# Swapping residues in an antibody Fv against a clostridial sporulation protein

The target was a sporulation protein from Clostridia: MRLYDEILKKLGGGESELAAGARYTVLPGRGGYFQGVKTVSEFSPERVILCFRRAVLEIEGCNFTVEKYCDGDLELSGKILCIKLSEG

The starting Fv, with VH and VL each numbered sequentially: VH: EVQLVESGGGLVQPGGSLRLSCVASGFYFRYSYMNWVRQAPGKGLEWLSYINRDSSTIYYADSVKGRFTISRDNAKNSMYLQMNSLRAEDTAVYYCVRNELFPGGGKFHDIMYSWGQGTLVTVSS VL: DIVMTQSPLSLPVTPGEPASISCRSSQSLLDDGANYLDWYLQKPGQSPQLLIYLASNRASGVPDRFSGSGSGTDFTLKISRVEAEDVGVYYCMQSLGLPTFGQGTRLEIK

Backbone model:
Amino acid sequence: MRLYDEILKKLGGGESELAAGARYTVLPGRGGYFQGVKTVSEFSPERVILCFRRAVLEIEGCNFTVEKYCDGDLELSGKILCIKLSEG
Amino acid sequence: EVQLVESGGGLVQPGGSLRLSCVASGFYFRYSYMNWVRQAPGKGLEWLSYINRDSSTIYYADSVKGRFTISRDNAKNSMYLQMNSLRAEDTAVYYCVRNELFPGGGKFHDIMYSWGQGTLVTVSS
Amino acid sequence: DIVMTQSPLSLPVTPGEPASISCRSSQSLLDDGANYLDWYLQKPGQSPQLLIYLASNRASGVPDRFSGSGSGTDFTLKISRVEAEDVGVYYCMQSLGLPTFGQGTRLEIK
Repeated sequence: MRLYDEILKKLGGGESELAAGARYTVLPGRGGYFQGVKTVSEFSPERVILCFRRAVLEIEGCNFTVEKYCDGDLELSGKILCIKLSEG
Repeated sequence: EVQLVESGGGLVQPGGSLRLSCVASGFYFRYSYMNWVRQAPGKGLEWLSYINRDSSTIYYADSVKGRFTISRDNAKNSMYLQMNSLRAEDTAVYYCVRNELFPGGGKFHDIMYSWGQGTLVTVSS
Repeated sequence: DIVMTQSPLSLPVTPGEPASISCRSSQSLLDDGANYLDWYLQKPGQSPQLLIYLASNRASGVPDRFSGSGSGTDFTLKISRVEAEDVGVYYCMQSLGLPTFGQGTRLEIK
């Protein structure tokens, strides 16, 4: 976990600017880290839906598991194939 | 803030019908999983029905199966309970209940978390 | 249906003292490493609120004086030091099958 955090910092993350305050970082083939999550609306090995203050992320992939979820910070393990943003 | 507001309760005679409504706000209703739960006066809680986000999965307790019908209208942020062939034992406060996903063991689990204030149905002649 | 049996049904307690509520299911609630047993509190005049989910996890905002334990068919809710605000009816509920509740345990200050 500590090494993982350092690798994530060094890569700079695949940060995507969402309207108002949602941020995420993708590690190719390993998963991602999502900040500002208000609600997890779906979680399966193939699909995750995250609701933010003004946005919804629909994440498709495989082998999803949660590594950490605390204070709106979600660490997702698995292979992310698609992230779709929609206005809430 | 999450709000669930039930309405449509009242006095009805045995054999009658009544339709309850639950209007939701403060969350993305179209992604929610919803329940009806009732509580007879001075008695315990009884789960009645469940509906998933697109109405493709619906369950009923045996006590109401065939008489009650759950439905939802995601465009109106609303869930409904159509109650037919009402009996005296259906007298209760009826709650609208929203599930949330909670973490456990590397997964998320569907847990009844948000409850409305309830609407009273009285079945009496 | 899975039958949930609580004891005691009435629980008078002295403030500051511990309390313990038992819940037993007619079949095991353990599936794939998880126990599908939740605890709710209904305070006077209020809707039920979640206290504990999956046997032992405290819901957000629930004081750490509340704890849940048990596995399979036998579960316990403990309150380490009862406070006046803890008065109400406690329900266990299983969600392994179609949800069913225990009869409730009324906790009162004596």

All structures and outcomes were computed predictions, not measurements.

## Trial 1: VH Arg53Lys + Lys107Arg

Under VH Arg53Lys + Lys107Arg, predicted interaction with the target was essentially unaffected, so the starting design remained the template, the best design so far. In CDR-H2, Arg53 had formed a salt bridge with target Glu42 while lying near the like-charged target Arg47. In CDR-H3, Lys107 had only grazed target Val66. The variant could not be placed reliably, leaving its contacts unknown.

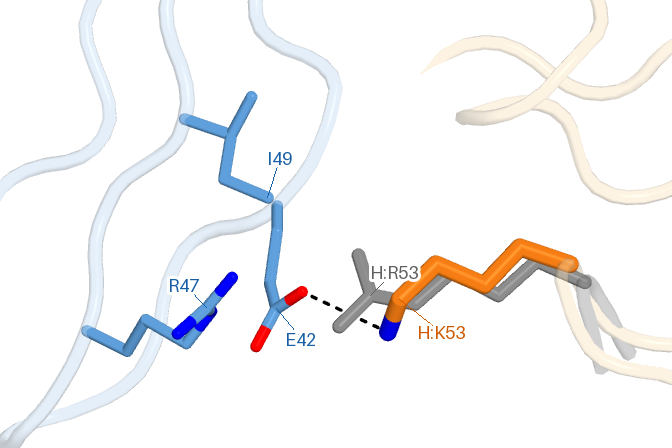
VH Arg53Lys, with the old side chain gray, the new one orange, and target Glu42, Arg47 and Ile49 blue. Throughout, dashed lines are the polar contacts of just the one model drawn; the description keeps to bonds found in a majority of the models.

## Trial 2: VH Tyr31Leu

The binder bearing VH Tyr31Leu was predicted to perform like the template and was not kept. In CDR-H1, Tyr31 had rested on target Ile49 and Val56 and hydrogen-bonded to Glu58. Leucine instead met target Ser41 and Val56, while VH Tyr28 gained a hydrogen bond to the target's Phe52 backbone, perhaps offsetting the losses.

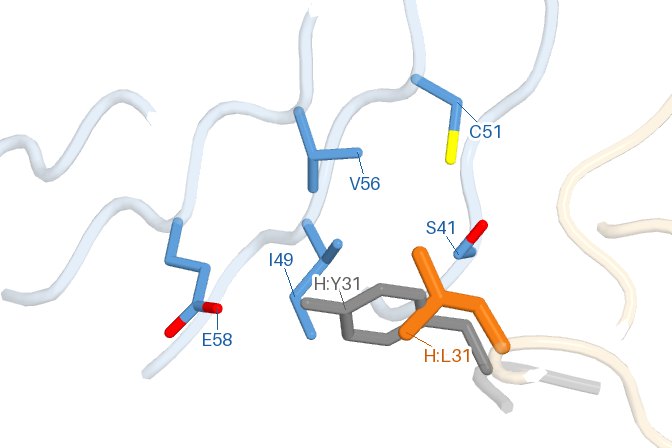
VH Tyr31Leu with target Ser41, Ile49, Val56 and Glu58.

## Trial 3: VH Tyr28Trp + Gly106Lys

Once VH Tyr28Trp + Gly106Lys was introduced, the design became a tighter predicted binder and the new template. In CDR-H1, the larger Trp28 retained tyrosine's contacts with target Cys51, Val56 and Gly88, reached Arg54 and Ala55, and hydrogen-bonded to the Phe52 backbone. In CDR-H3, Lys106 preserved a backbone hydrogen bond with target Val66, adding contact with Thr65 and a salt bridge to Glu67. Either swap could explain the gain.

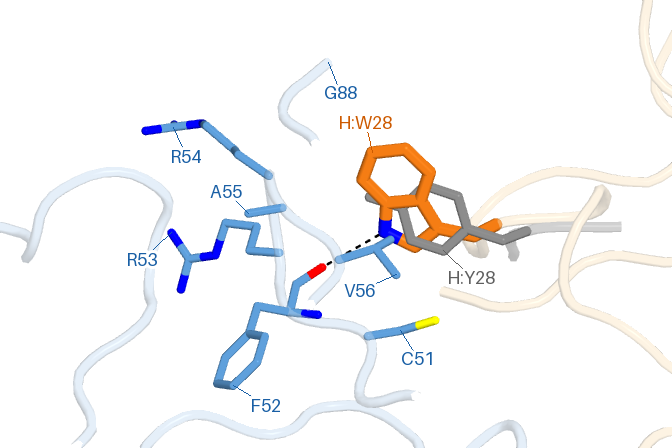
VH Tyr28Trp with target Cys51, Phe52, Arg54, Ala55, Val56 and Gly88.

## Trial 4: VH Glu100Ser + Lys107Val

Next came VH Glu100Ser + Lys107Val, which hurt predicted binding and was dropped. In CDR-H3, Ser100 lost glutamate's glancing contact with target Thr39, while Val107 settled against target Phe43 instead of brushing Val66. Both swaps removed a charge, but the contacts did not clearly explain the decline.

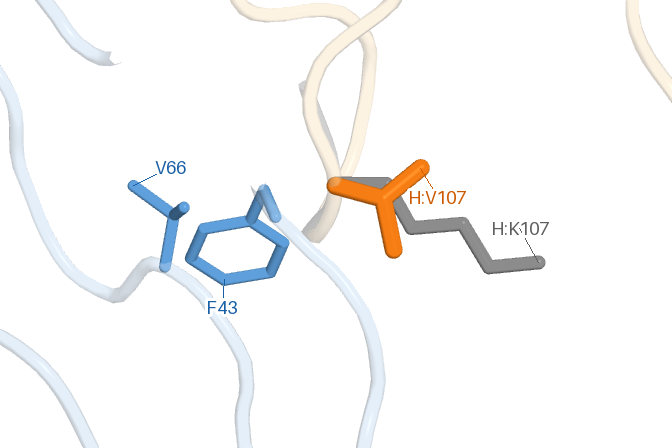
VH Lys107Val with target Phe43 and Val66.

## Trial 5: VH Leu101Ile

Under VH Leu101Ile, modelled interaction with the target was disfavoured, and the template stood. Leu101 of CDR-H3 had lain along target strand residues Val40, Ser41 and Glu42. Isoleucine branches closer to the backbone and may have fitted this strand less well, though no dependable structure showed it.

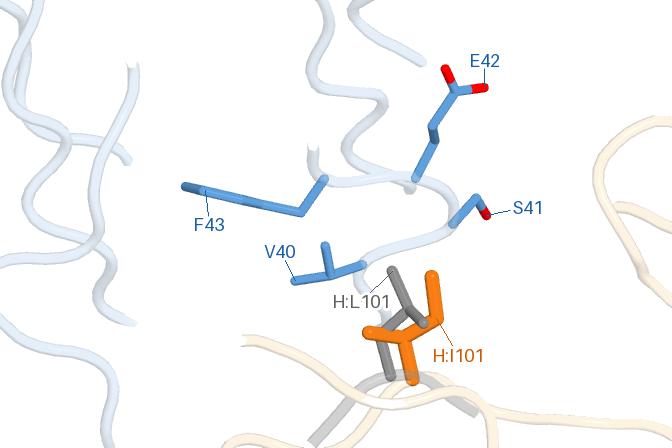
VH Leu101Ile with target Val40, Ser41, Glu42 and Phe43.

## Trial 6: VH Tyr31Asn

The binder bearing VH Tyr31Asn fell far below the template in prediction and was discarded. Tyrosine had covered target Ile49, Cys51 and Val56 and hydrogen-bonded to Glu58. The variant's placement was uncertain, but small, polar asparagine plausibly made a poor cover for that hydrophobic patch.

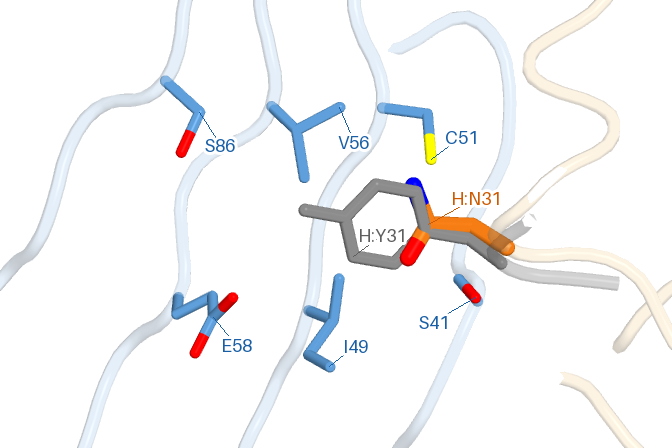
VH Tyr31Asn with target Ile49, Cys51, Val56 and Glu58.

## Trial 7: VH Arg53Lys + Pro103Phe

With VH Arg53Lys + Pro103Phe introduced, the design was predicted to bind more tightly and became the template. Lys53 kept the salt bridge to target Glu42 without arginine's closeness to target Arg47. In CDR-H3, Phe103 spanned target Val66 and Tyr69, where proline had reached only Tyr69.

Elsewhere, VH Tyr33 gained a hydrogen bond to the target's Ser41 backbone, and VH Lys106 lost its contact with target Thr65 and its backbone bond to Val66. Since Arg53Lys had brought no gain in trial 1, wider aromatic packing seemed the likelier cause, but neither swap was tested alone.

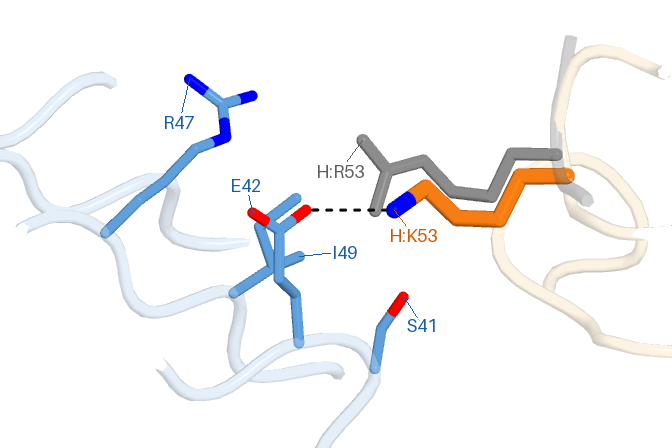
VH Arg53Lys with target Ser41, Glu42, Arg47 and Ile49.

## Trial 8: VH Tyr31Ile

The next swap was VH Tyr31Ile. It badly hurt predicted binding and was rejected. Tyrosine had combined its hydrophobic contacts with hydrogen bonds to target Ser41 and Glu58, whereas the isoleucine variant gave no trustworthy arrangement. Leucine had been tolerated, albeit in an earlier template, so shape probably mattered beyond hydrophobicity.

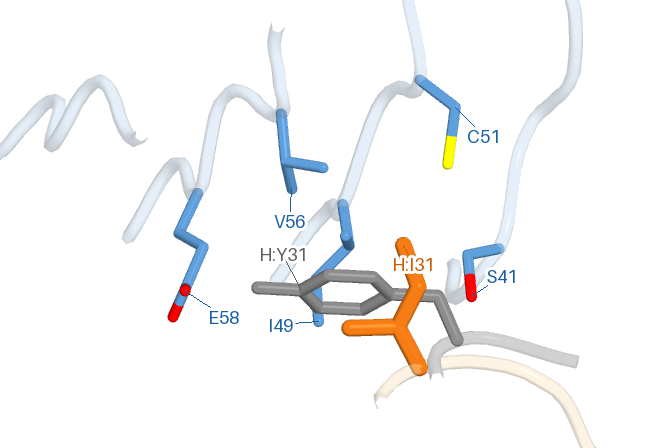
VH Tyr31Ile with target Ser41, Ile49, Cys51, Val56 and Glu58.

## Trial 9: VH Leu101Ile + Phe103Ile

Under VH Leu101Ile + Phe103Ile, computed interaction was strongly disfavoured, leaving the template unchanged. Ile101 held target Val40 but lost Ser41 and Glu42, and Ile103 held target Val66 but lost Tyr69. A new hydrogen bond from VH Glu100 to target Thr39 apparently could not repay the thinner packing.

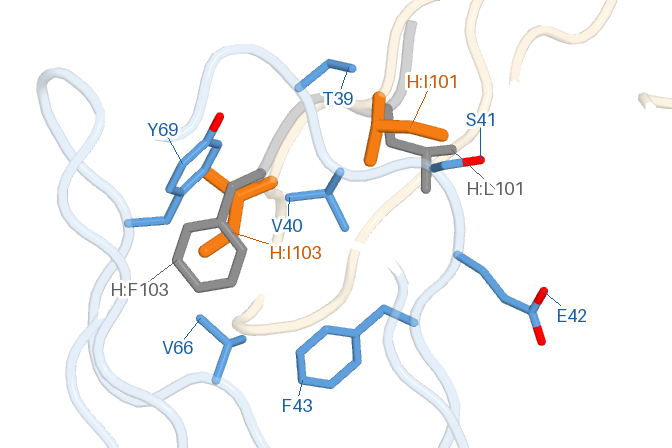
VH Leu101Ile + Phe103Ile with target Val40, Ser41, Glu42, Val66 and Tyr69.

## Trial 10: VH Tyr31Lys + Tyr33Val

The binder bearing VH Tyr31Lys + Tyr33Val was predicted to underperform the template and was set aside. Lys31 preserved the backbone hydrogen bond to target Ser41 and contact with Cys51 and Val56, but lost Ile49 and Glu58, despite its complementary charge to the latter. Val33, also in CDR-H1, lost tyrosine's bond to the target's Ser41 backbone. Either swap may have been responsible.

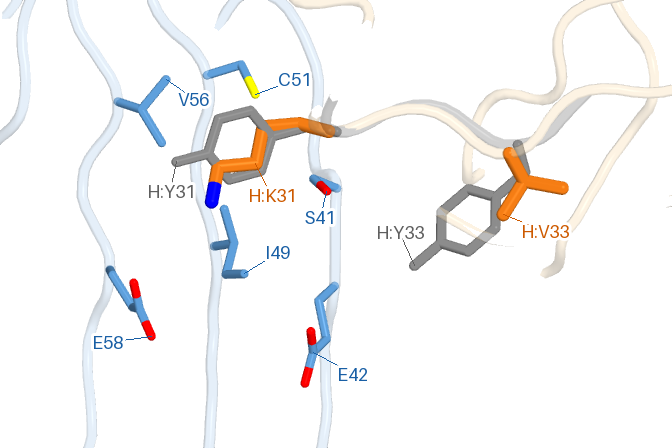
VH Tyr31Lys + Tyr33Val with target Ser41, Ile49, Cys51, Val56 and Glu58.

## Trial 11: VH Lys106Ile + Phe108Leu

Once VH Lys106Ile + Phe108Leu was introduced, the design became a weaker predicted binder and was not retained. Lys106 had skimmed target Val66 and Glu67, while isoleucine skimmed only Val66. In CDR-H3, Leu108 met the same target residues as phenylalanine: Val40, Phe43, Val66 and Tyr69. VH Leu101 slipped off target Ser41. The lost charge or a looser fit in this hydrophobic patch could have contributed.

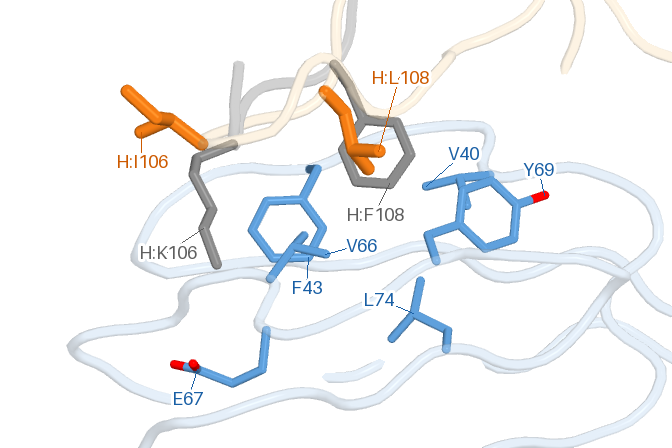
VH Lys106Ile + Phe108Leu with target Val40, Phe43, Val66, Glu67 and Tyr69.

## Trial 12: VH Arg98Leu + Phe108Ile

Then came VH Arg98Leu + Phe108Ile, which hurt modelled binding and was dropped. In CDR-H3, Leu98 lost arginine's faint contact with target Thr39, and Ile108 retained only target Phe43. VH Phe103 picked up target Val40 and Phe43, but VH Tyr33 and Leu101 both lost hold of target Ser41. The rearrangement seemingly failed to replace the missing ring, although Arg98Leu may also have cost something.

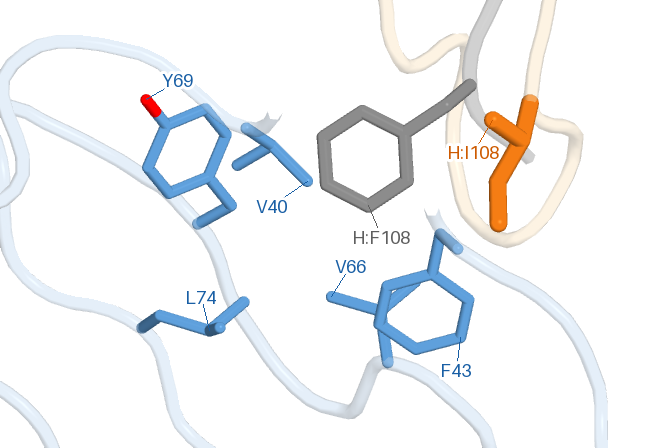
VH Phe108Ile with target Val40, Phe43, Val66, Tyr69 and Leu74.

## Trial 13: VH Tyr31Arg

Under VH Tyr31Arg, predicted interaction was heavily disfavoured, and the template stayed. Arginine could in principle pair with target Glu58, but its charged tip may have suited the hydrophobic surface beneath tyrosine poorly. The modelled complex was too uncertain to check this.

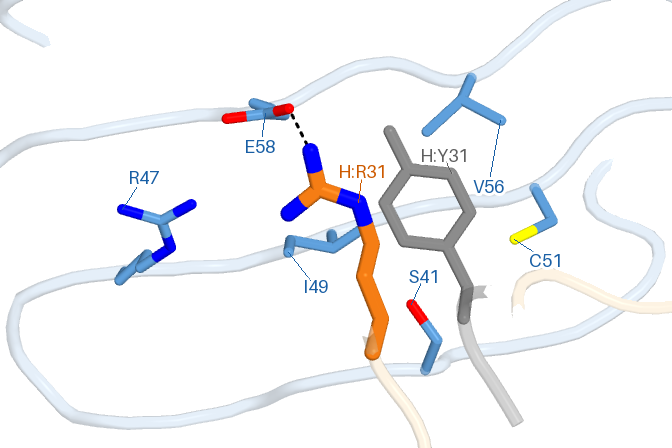
VH Tyr31Arg with target Arg47, Ile49, Cys51, Val56 and Glu58.

## Trial 14: VH Gly104Val

The binder bearing VH Gly104Val outperformed the template in prediction and replaced it. Neither residue at this CDR-H3 position touched the target consistently, and VH Leu101 lost contact with target Ser41, so the contacts did not explain the gain. Valine may have restricted the loop's flexibility.

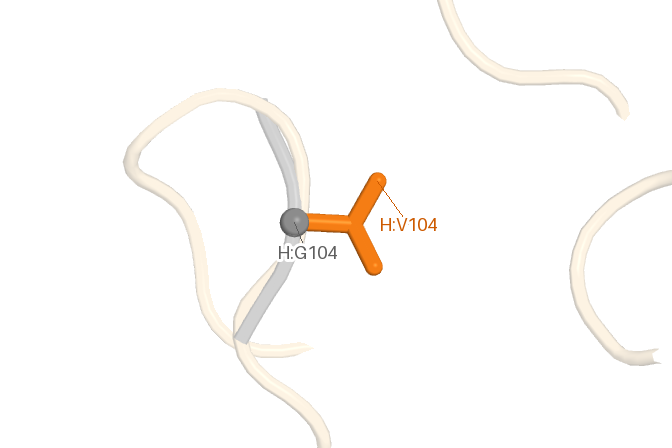
VH Gly104Val, with no target residue near enough to draw.

## Trial 15: VH Tyr33Asn + Tyr113Leu

Once VH Tyr33Asn + Tyr113Leu was introduced, predicted binding tightened, and both swaps entered the template. Asn33 gave up the hydrogen bond to the target's Ser41 backbone, and CDR-H3 position 113 had no lasting target contact before or after. The template's salt bridge between VH Lys106 and target Glu67 also disappeared. These losses left the improvement unexplained.

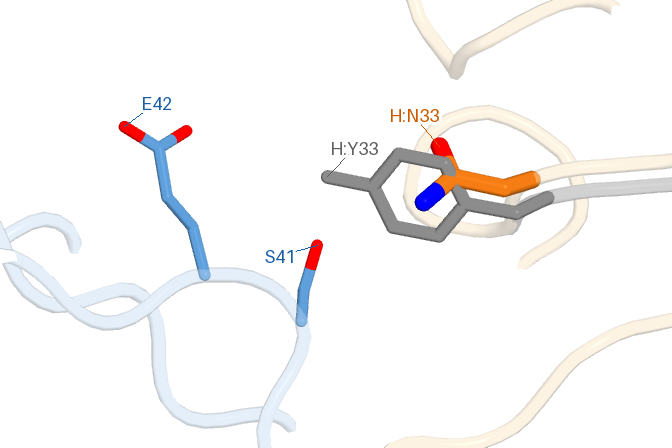
VH Tyr33Asn with target Ser41 and Glu42.

## Trial 16: VH Leu101Ile + Phe103Asp

The next pair was VH Leu101Ile + Phe103Asp. It severely hurt predicted binding and was discarded. Ile101 kept target Val40 and Ser41 but lost Glu42, and Asp103 kept target Tyr69 but lost Val66, which VH Lys106 now contacted. A carboxylate on this nonpolar surface probably added to the cost already seen for Leu101Ile alone.

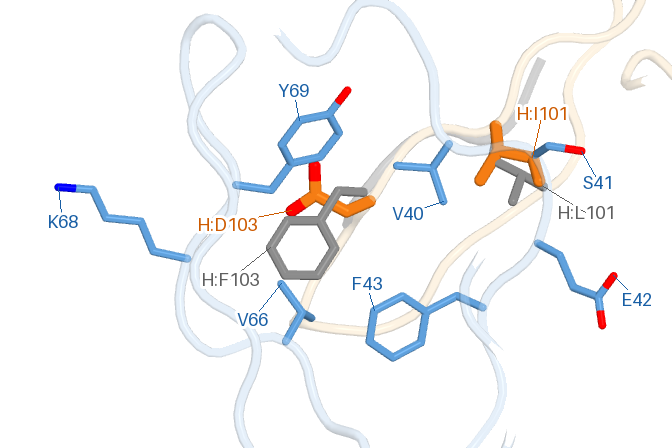
VH Leu101Ile + Phe103Asp with target Val40, Ser41, Glu42, Val66 and Tyr69.

## Trial 17: VH Asn52Ser + Lys107Arg

Under VH Asn52Ser + Lys107Arg, computed interaction was about the same, and the template was retained. Neither position 52 in CDR-H2 nor 107 in CDR-H3 engaged the target steadily before or after, consistent with these conservative swaps having little effect.

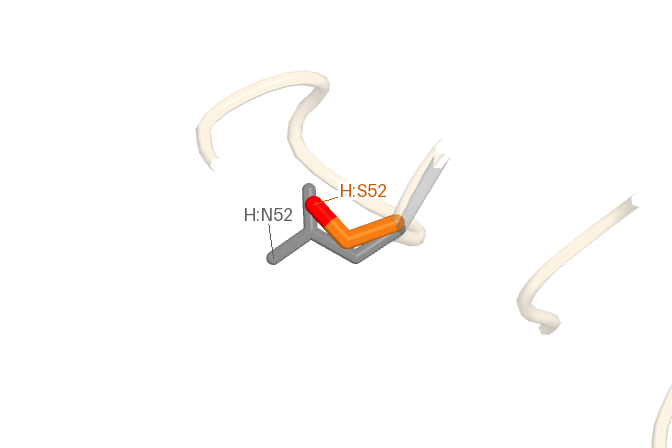
VH Asn52Ser, with no target residue near enough to draw.

## The final design and what the target favoured

The best design came from trial 15 and was predicted to bind far better than the start. It carried VH Tyr28Trp + Tyr33Asn + Arg53Lys + Pro103Phe + Gly104Val + Gly106Lys + Tyr113Leu, with VL unchanged.

Its sequence was: VH: EVQLVESGGGLVQPGGSLRLSCVASGFWFRYSNMNWVRQAPGKGLEWLSYINKDSSTIYYADSVKGRFTISRDNAKNSMYLQMNSLRAEDTAVYYCVRNELFFVGKKFHDIMLSWGQGTLVTVSS VL: DIVMTQSPLSLPVTPGEPASISCRSSQSLLDDGANYLDWYLQKPGQSPQLLIYLASNRASGVPDRFSGSGSGTDFTLKISRVEAEDVGVYYCMQSLGLPTFGQGTRLEIK

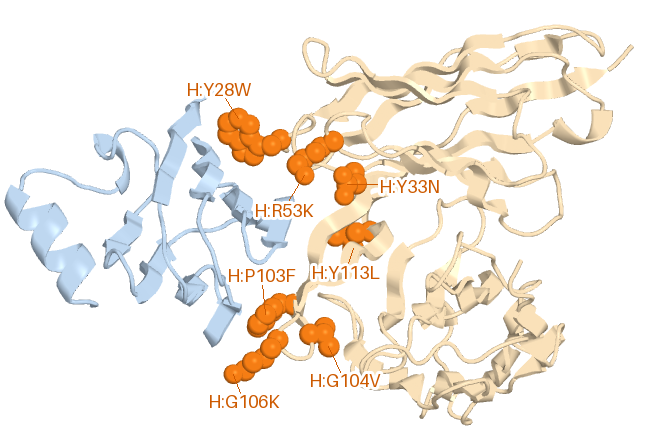
The final complex, with the target pale blue, the binder pale orange and side chains differing from the start as orange spheres.

VH carried the confidently modelled interface. The predictions favoured large aromatics at VH 28 and 31 over target Cys51 and Val56, with Trp28 hydrogen-bonding to the target's Phe52 backbone and Tyr31 to its Glu58. They favoured phenylalanines at VH 103 and 108 against target Val66 and Tyr69, and leucine at VH 101 along target Val40 to Glu42. A positive residue at VH 53 paired with target Glu42, and VH Glu100 rested on target Thr39. Support for VH 28, 53, 100, 103 and 108 came only from paired swaps.

The predictions argued against asparagine, isoleucine or arginine at VH 31, where leucine was tolerated, and against isoleucine at VH 101. Less directly, they disfavoured lysine at VH 31 and replacing either phenylalanine with a smaller, nonaromatic side chain.